Interviewer: The binder, a nanobody, covers a surface of helices, strands and loops on YhcF, a GntR-family DNA-binding transcriptional regulator from Microbacteriaceae.

The target sequence, possibly a single domain, is: MLITVDPGARASLADQVAAQIRHAIARGEFRNGERLPSARELAAAVDVNMHTVLRAYAQLQDDGLIELRRGRGATVLRSGNASFDRLRSLVVELREQAETLGVPLDDLYAMIKGAR

The starting nanobody is: QVQLVESGGGSVQAGGSLRLSCAASGNISSLQIEGWFRQAPGKEREGVAALNLPFDISYYADSVKGRFTVSLDNAKNTVYLQMNSLKPEDTALYYCAATNQLPIDGPLSEDNYRYWGQGTQVTVSA

Predicted structure:
Amino acid sequence: MLITVDPGARASLADQVAAQIRHAIARGEFRNGERLPSARELAAAVDVNMHTVLRAYAQLQDDGLIELRRGRGATVLRSGNASFDRLRSLVVELREQAETLGVPLDDLYAMIKGAR
Amino acid sequence: QVQLVESGGGSVQAGGSLRLSCAASGNISSLQIEGWFRQAPGKEREGVAALNLPFDISYYADSVKGRFTVSLDNAKNTVYLQMNSLKPEDTALYYCAATNQLPIDGPLSEDNYRYWGQGTQVTVSA
Repeated sequence: MLITVDPGARASLADQVAAQIRHAIARGEFRNGERLPSARELAAAVDVNMHTVLRAYAQLQDDGLIELRRGRGATVLRSGNASFDRLRSLVVELREQAETLGVPLDDLYAMIKGAR
Repeated sequence: QVQLVESGGGSVQAGGSLRLSCAASGNISSLQIEGWFRQAPGKEREGVAALNLPFDISYYADSVKGRFTVSLDNAKNTVYLQMNSLKPEDTALYYCAATNQLPIDGPLSEDNYRYWGQGTQVTVSA
């Protein structure tokens, strides 16, 4: 998981960190129940204040994507991950059908962009 | 529905050590912080130490920094307060407290804590 922050952006550092973790969960980078880095580890890796990470994790818990548990840190919730599992499954099916029909990937992207 | 039970209080001479325990029971998995507070006779209750439970991040009042250590034994659902180099001014009734919402800006403020124990007496003789 690679997280970078822009101190000059309109969004707060905590919002930026939360958004990037949300996107990593959406991309399927974490198993259900997988631990996220500790607040100290992530703060050091991203070069932000530890309280920025705590605020980001609190937002993600409020969103239902992770839980914060005594002695276990932060873990990805099954219900949050499950929302993205269905989307990922549909994407796999879509790619398989496109391959079967000989639809090039760029044409598939155009079809997706045009769908309403 | 959280219950907190303090233990380990007692009498000790100045320079001595005591370890307080705060055993938690009930719906404790969502607790975000446990704190230690104390009230000396004739004084207001003050925050002493606190522990962020998910990440083991500790906070201390200046008066105890370097002498007191807070830690979590998750297997026993117990937070410990190790008190070293005790002074007569540490004499107080010590309370364990906890809450479900992390008080990022006030971990030692008693107003942020929902659940409270009954207290355990610590007496330090000159």

What does that surface offer?

Designer: Hydrophobic side chains, including target Met50, Leu54 and Leu68, lie among arginines such as Arg55, Arg69 and Arg70. The binder meets them with its CDR1, CDR2 and CDR3 loops. Every structure and binding outcome here is computed, and none is measured.

Interviewer: The first trial puts p.Ser29Pro, p.Leu31Phe and p.Leu53Ile into the binder. Which is predicted to bind more strongly, the variant or the starting baseline?

Designer: The baseline. In CDR1, Ser29 hydrogen-bonds to target Arg69 and Leu31 grazes target Arg70. In CDR2, Leu53 rests against target Arg70 and shares a backbone hydrogen bond with target Gly71. The variant has no reliable placement, and no single mutation can take the blame.

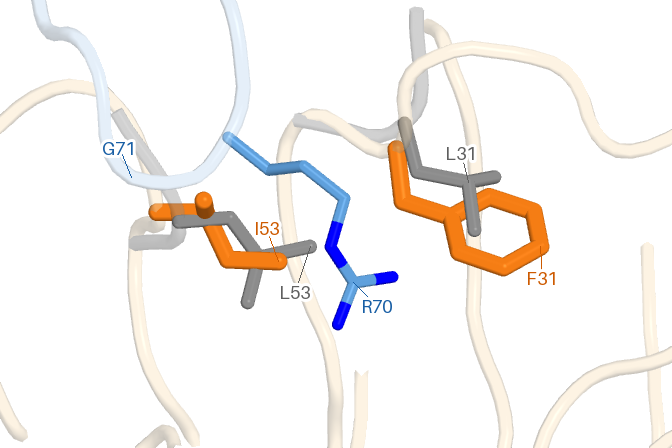
Mutations p.Leu53Ile and p.Leu31Phe are laid onto the baseline pose near target Arg70 and Gly71, with old side chains gray, new ones orange and target residues blue. Throughout, dashed lines are the polar contacts of just the one model drawn; some don't hold up in repeat predictions, and the text doesn't count them.

Interviewer: Is predicted binding better after p.Gln32Lys, or not?

Designer: It's predicted to be worse. Gln32 in CDR1 hydrogen-bonds to the backbone of target Leu68, and with lysine the binder's position becomes uncertain. This baseline may depend on that bond.

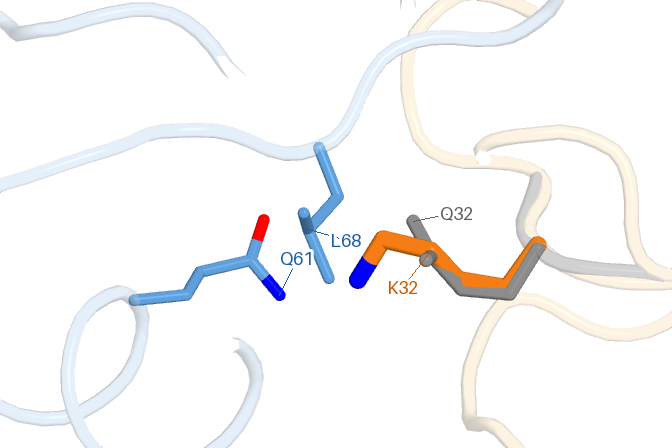
Mutation p.Gln32Lys is overlaid on the baseline pose beside target Gln61 and Leu68.

Interviewer: Is the p.Ile57Val variant predicted to be the better binder?

Designer: No, predicted worse. Ile57 in CDR2 lies against target Met50 and Leu54. Valine is one carbon smaller and may cover that hydrophobic patch less well, though there is no dependable pose to confirm it.

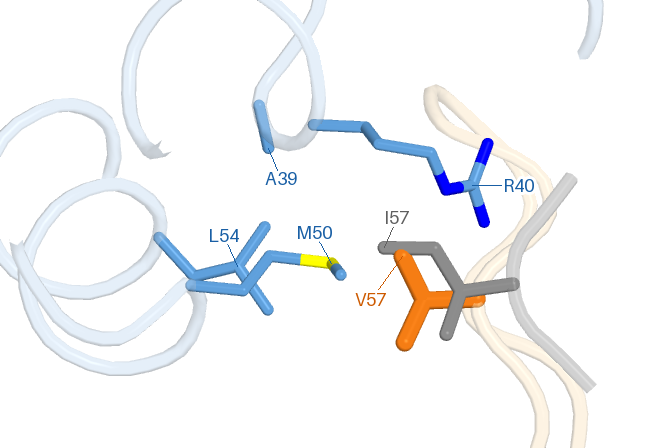
Mutation p.Ile57Val is shown with target Ala39, Arg40, Met50 and Leu54.

Interviewer: Characterise the outcome of p.Ser30Tyr, p.Ile57Trp and p.Asp105Trp together.

Designer: Impaired binding is predicted. In the baseline, binder Ser30 brushes target Arg69, binder Ile57 covers the hydrophobic patch, and Asp105 in CDR3 forms a salt bridge with target Arg55. The variant finds no clear fit. Aromatic bulk or the lost charge could be responsible.

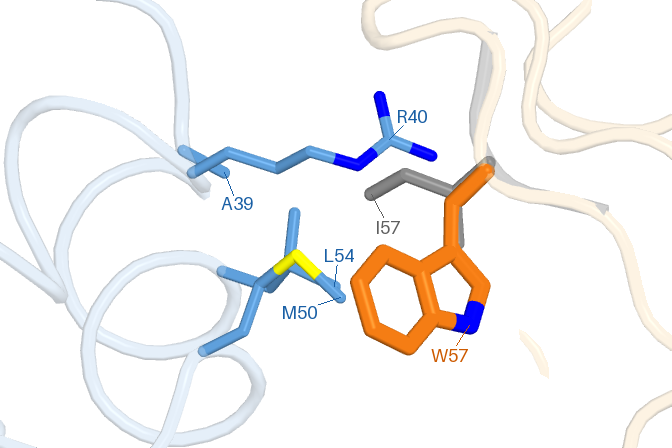
Mutation p.Ile57Trp is superimposed on the baseline pose near target Met50 and Leu54.

Interviewer: Does p.Phe55Tyr leave the predicted affinity intact?

Designer: No, predicted affinity drops. Phe55 in CDR2 nestles among target Ser38, Ala39, Leu54, Tyr57, Leu68, Gly73 and Ala74. Tyrosine adds only a hydroxyl, yet the binder can no longer be placed with confidence. This largely nonpolar pocket may lack the room or a hydrogen-bond partner for it.

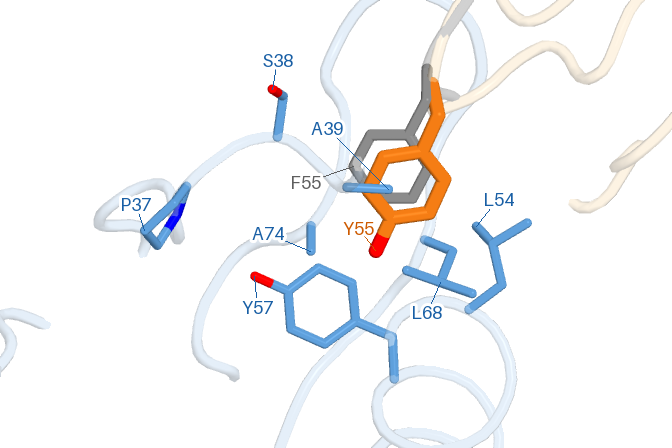
Mutation p.Phe55Tyr is laid onto the baseline pose among target Ala39, Leu54, Tyr57 and Leu68.

Interviewer: Is p.Asp105Met expected to keep, gain or lose binding?

Designer: It's expected to lose some. Neutral methionine cannot reproduce the salt bridge from binder Asp105 to target Arg55, and no trustworthy pose emerges. Since this mutation stands alone, it suggests that the charge pairing matters.

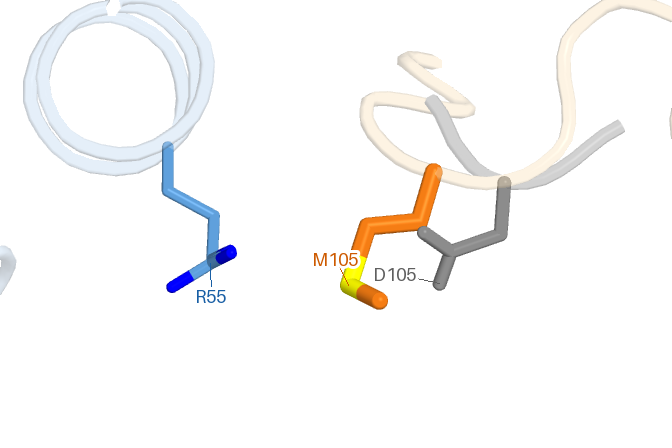
Mutation p.Asp105Met is shown with target Arg55.

Interviewer: Rank p.Leu53Glu with p.Pro54Leu against the baseline.

Designer: The baseline is predicted to bind more strongly. Its Leu53 leans on target Arg70, while its Pro54 contacts target Leu68, Arg69 and Gly73. Their backbones hydrogen-bond to those of target Gly71 and Gly73, respectively. The variant's placement is unresolved, so I can't tell which mutation hurts.

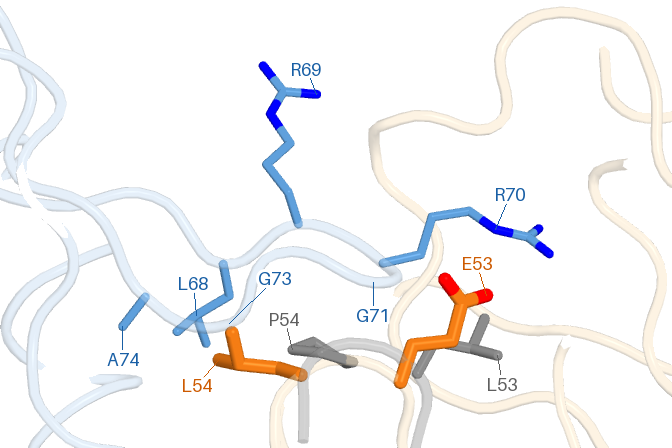
Mutations p.Pro54Leu and p.Leu53Glu are overlaid on the baseline pose beside target Leu68, Arg69, Arg70, Gly71 and Gly73.

Interviewer: Is modelled binding better after p.Ser29Asp?

Designer: Better, yes, in the prediction. The hydrogen bond from binder Ser29 to target Arg69 gives way to glancing contacts with target Leu68, Arg69 and Arg70. Those don't explain the gain, although a negative charge near the arginines plausibly helps. Asp29 joins the baseline.

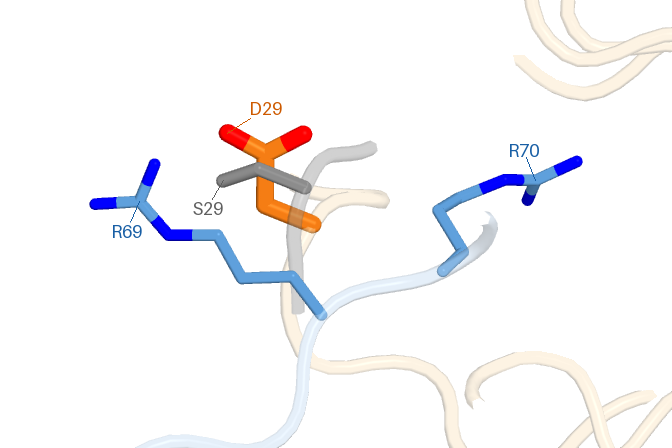
Mutation p.Ser29Asp is shown with target Arg69 and Arg70.

Interviewer: Does combining p.Pro54Val and p.Leu102Phe give a better predicted binder?

Designer: Yes, predicted better. Binder Val54 keeps proline's packing against target Leu68, Arg69 and Gly73. In CDR3, Phe102 presses against target Leu54, which the baseline's leucine only skims. The backbone hydrogen bonds to target Gly71 and Gly73 disappear, while binder Gln32 gains a hydrogen bond to target Gln61. Fuller packing may outweigh the losses, but neither mutation is isolated. Both carry forward.

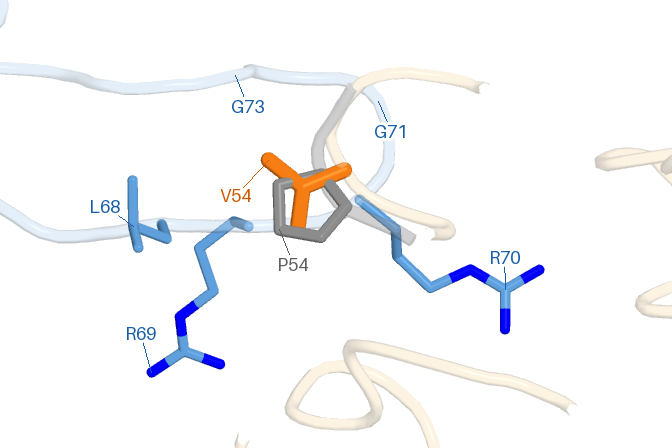
Mutation p.Pro54Val is shown with target Leu68, Arg69 and Gly73.

Interviewer: How would you characterise the trial with p.Pro103Leu, p.Ile104Val and p.Pro107Val?

Designer: Predicted binding is greatly improved. Binder Val104 retains isoleucine's contacts with target His51, Leu54 and Arg55, and adds a backbone hydrogen bond to that histidine. Binder Asp105 also gains a hydrogen bond to it, and binder Phe102 now reaches target Ala58 and Leu68.

Binder positions 103 and 107 make no lasting target contact before or after. Replacing their prolines, which restrict the backbone, might let CDR3 settle against the helix, but the credit belongs to the set. All three enter the baseline.

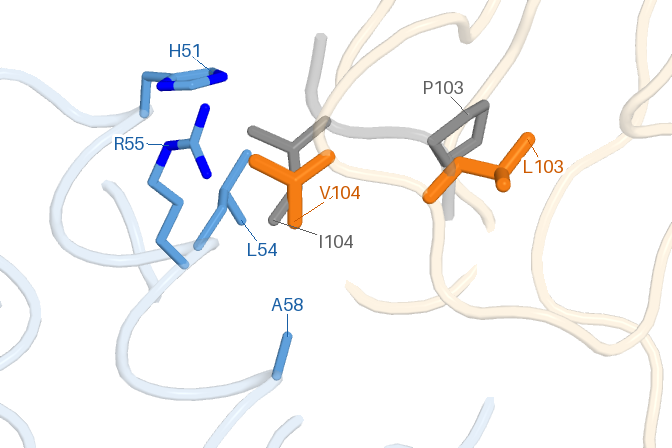
Mutations p.Ile104Val and p.Pro103Leu are shown with target His51, Leu54, Arg55 and Ala58.

Interviewer: Do p.Val54Ser, p.Phe55Val and p.Phe102Met together leave computed affinity intact?

Designer: No, computed affinity drops sharply. In the baseline, Val54 lies against target Leu68, Arg69 and Gly73, binder Phe55 occupies its pocket, and binder Phe102 spans target Leu54, Ala58 and Leu68. The variant has no convincing pose. Losing both rings while making position 54 polar probably removes too much hydrophobic surface.

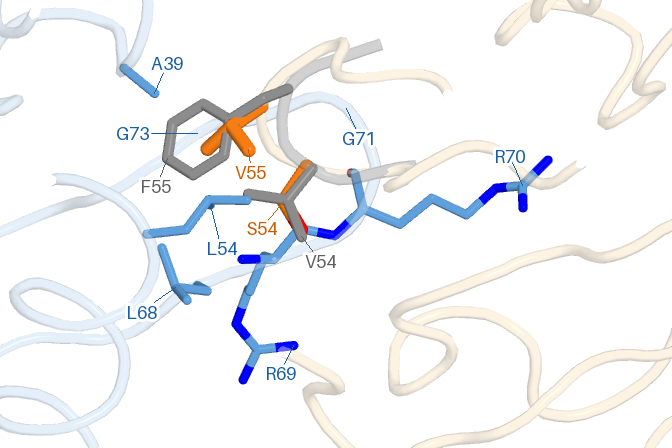
Mutations p.Phe55Val and p.Val54Ser are shown with target Ala39, Leu54, Leu68, Arg69 and Gly73.

Interviewer: Should we expect p.Gln101Lys to keep, gain or lose binding?

Designer: It's expected to keep about the same binding. Neither glutamine nor lysine at this CDR3 position touches the target consistently, which may be why the added charge matters little. The baseline keeps Gln101.

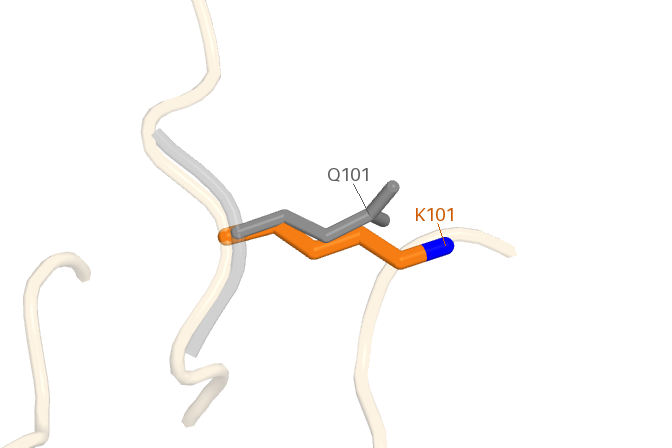
Mutation p.Gln101Lys is shown with no target residue close enough to draw.

Interviewer: Which is modelled as stronger, p.Phe102Gly or the baseline?

Designer: The baseline is modelled as far stronger. Glycine has no side chain to replace the ring's contacts with target Leu54, Ala58 and Leu68. Binder Asp105 also loses its hydrogen bond to target His51, suggesting that the ring both covers hydrophobic surface and steadies the rest of CDR3.

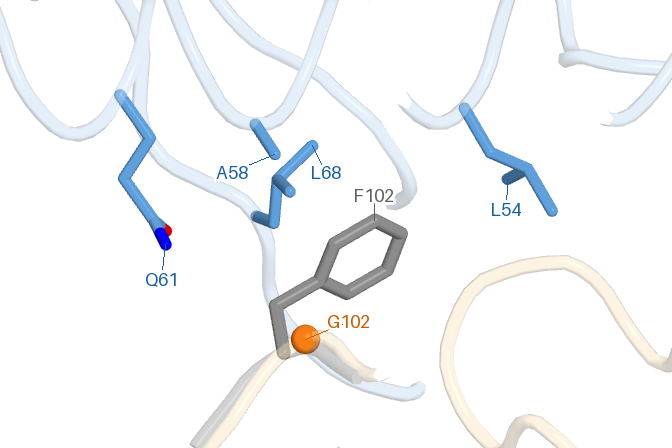
Mutation p.Phe102Gly is shown with target Leu54, Ala58, Gln61 and Leu68.

Interviewer: Is predicted binding better after p.Phe55Leu with p.Asp56Asn, or not?

Designer: It's predicted to be far worse. In the baseline, Phe55 fills its pocket, and both it and neighbouring Asp56 make backbone hydrogen bonds to target Arg40. The variant can't be positioned reliably. Leucine may fit poorly where a flat ring sits, and asparagine removes a negative charge near an arginine. Either could contribute.

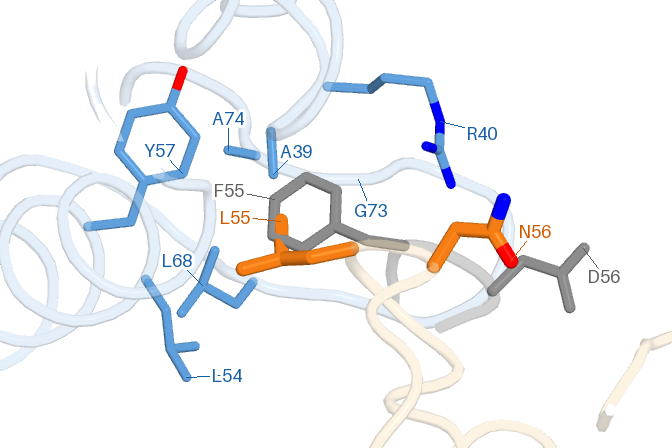
Mutations p.Phe55Leu and p.Asp56Asn are shown with target Ala39, Arg40, Leu54, Tyr57 and Leu68.

Interviewer: On the current baseline, is p.Gln32Lys predicted to give the better binder?

Designer: Yes, predicted better, and it is kept. Binder Gln32's hydrogen bond to the backbone of target Leu68 is replaced by lysine packing against that residue. The same mutation fares worse in the starting design, so its effect depends on the rest of the binder. Perhaps the intervening mutations secure the pose enough to make the bond dispensable, though the contacts alone don't explain the reversal.

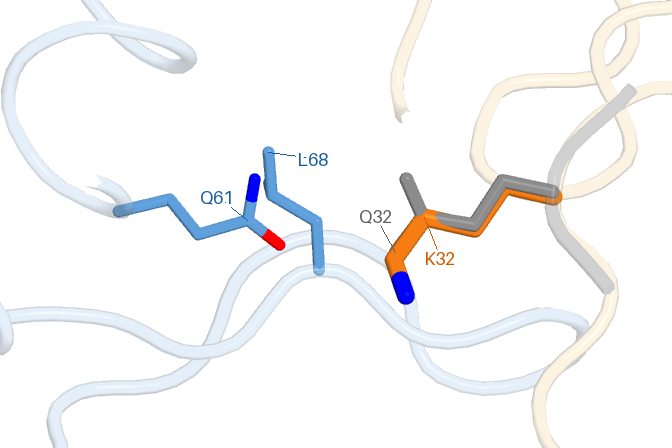
Mutation p.Gln32Lys is shown with target Gln61 and Leu68.

Interviewer: Which design is best overall?

Designer: The one carrying p.Ser29Asp, p.Gln32Lys, p.Pro54Val, p.Leu102Phe, p.Pro103Leu, p.Ile104Val and p.Pro107Val. It is predicted to bind far better than the start, with a confidently modelled interface.

Its sequence is: QVQLVESGGGSVQAGGSLRLSCAASGNIDSLKIEGWFRQAPGKEREGVAALNLVFDISYYADSVKGRFTVSLDNAKNTVYLQMNSLKPEDTALYYCAATNQFLVDGVLSEDNYRYWGQGTQVTVSA

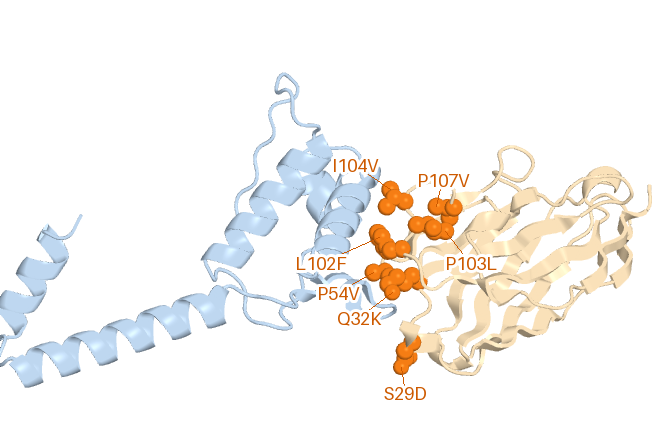
The whole final complex is shown with the target pale blue, the binder pale orange and side chains that differ from the start as orange spheres.

Interviewer: What does this target want from a binder?

Designer: The predictions favor a hydrophobic core built on two phenylalanines. Binder Phe55 fills the pocket lined by target Ala39, Leu54, Tyr57 and Leu68, and binder Phe102 lies across target Leu54, Ala58 and Leu68. The binder's aliphatic Leu53, Val54, Ile57 and Val104 extend the packing.

Around that core, they favor acidic residues near the target's arginines: binder Asp105 at target Arg55, binder Asp29 near target Arg69 and, less certainly, binder Asp56 near target Arg40. The binder's Leu103, Val104 and Val107 are favored as a set, and its Lys32 is favored with the other retained mutations in place.

They argue against adding a hydroxyl to binder Phe55, shortening Ile57, stripping the side chain from Phe102 or trading Asp105 for a neutral hydrophobic residue. Smaller side chains at binder position 55 also look risky, although that evidence comes only from combined mutations.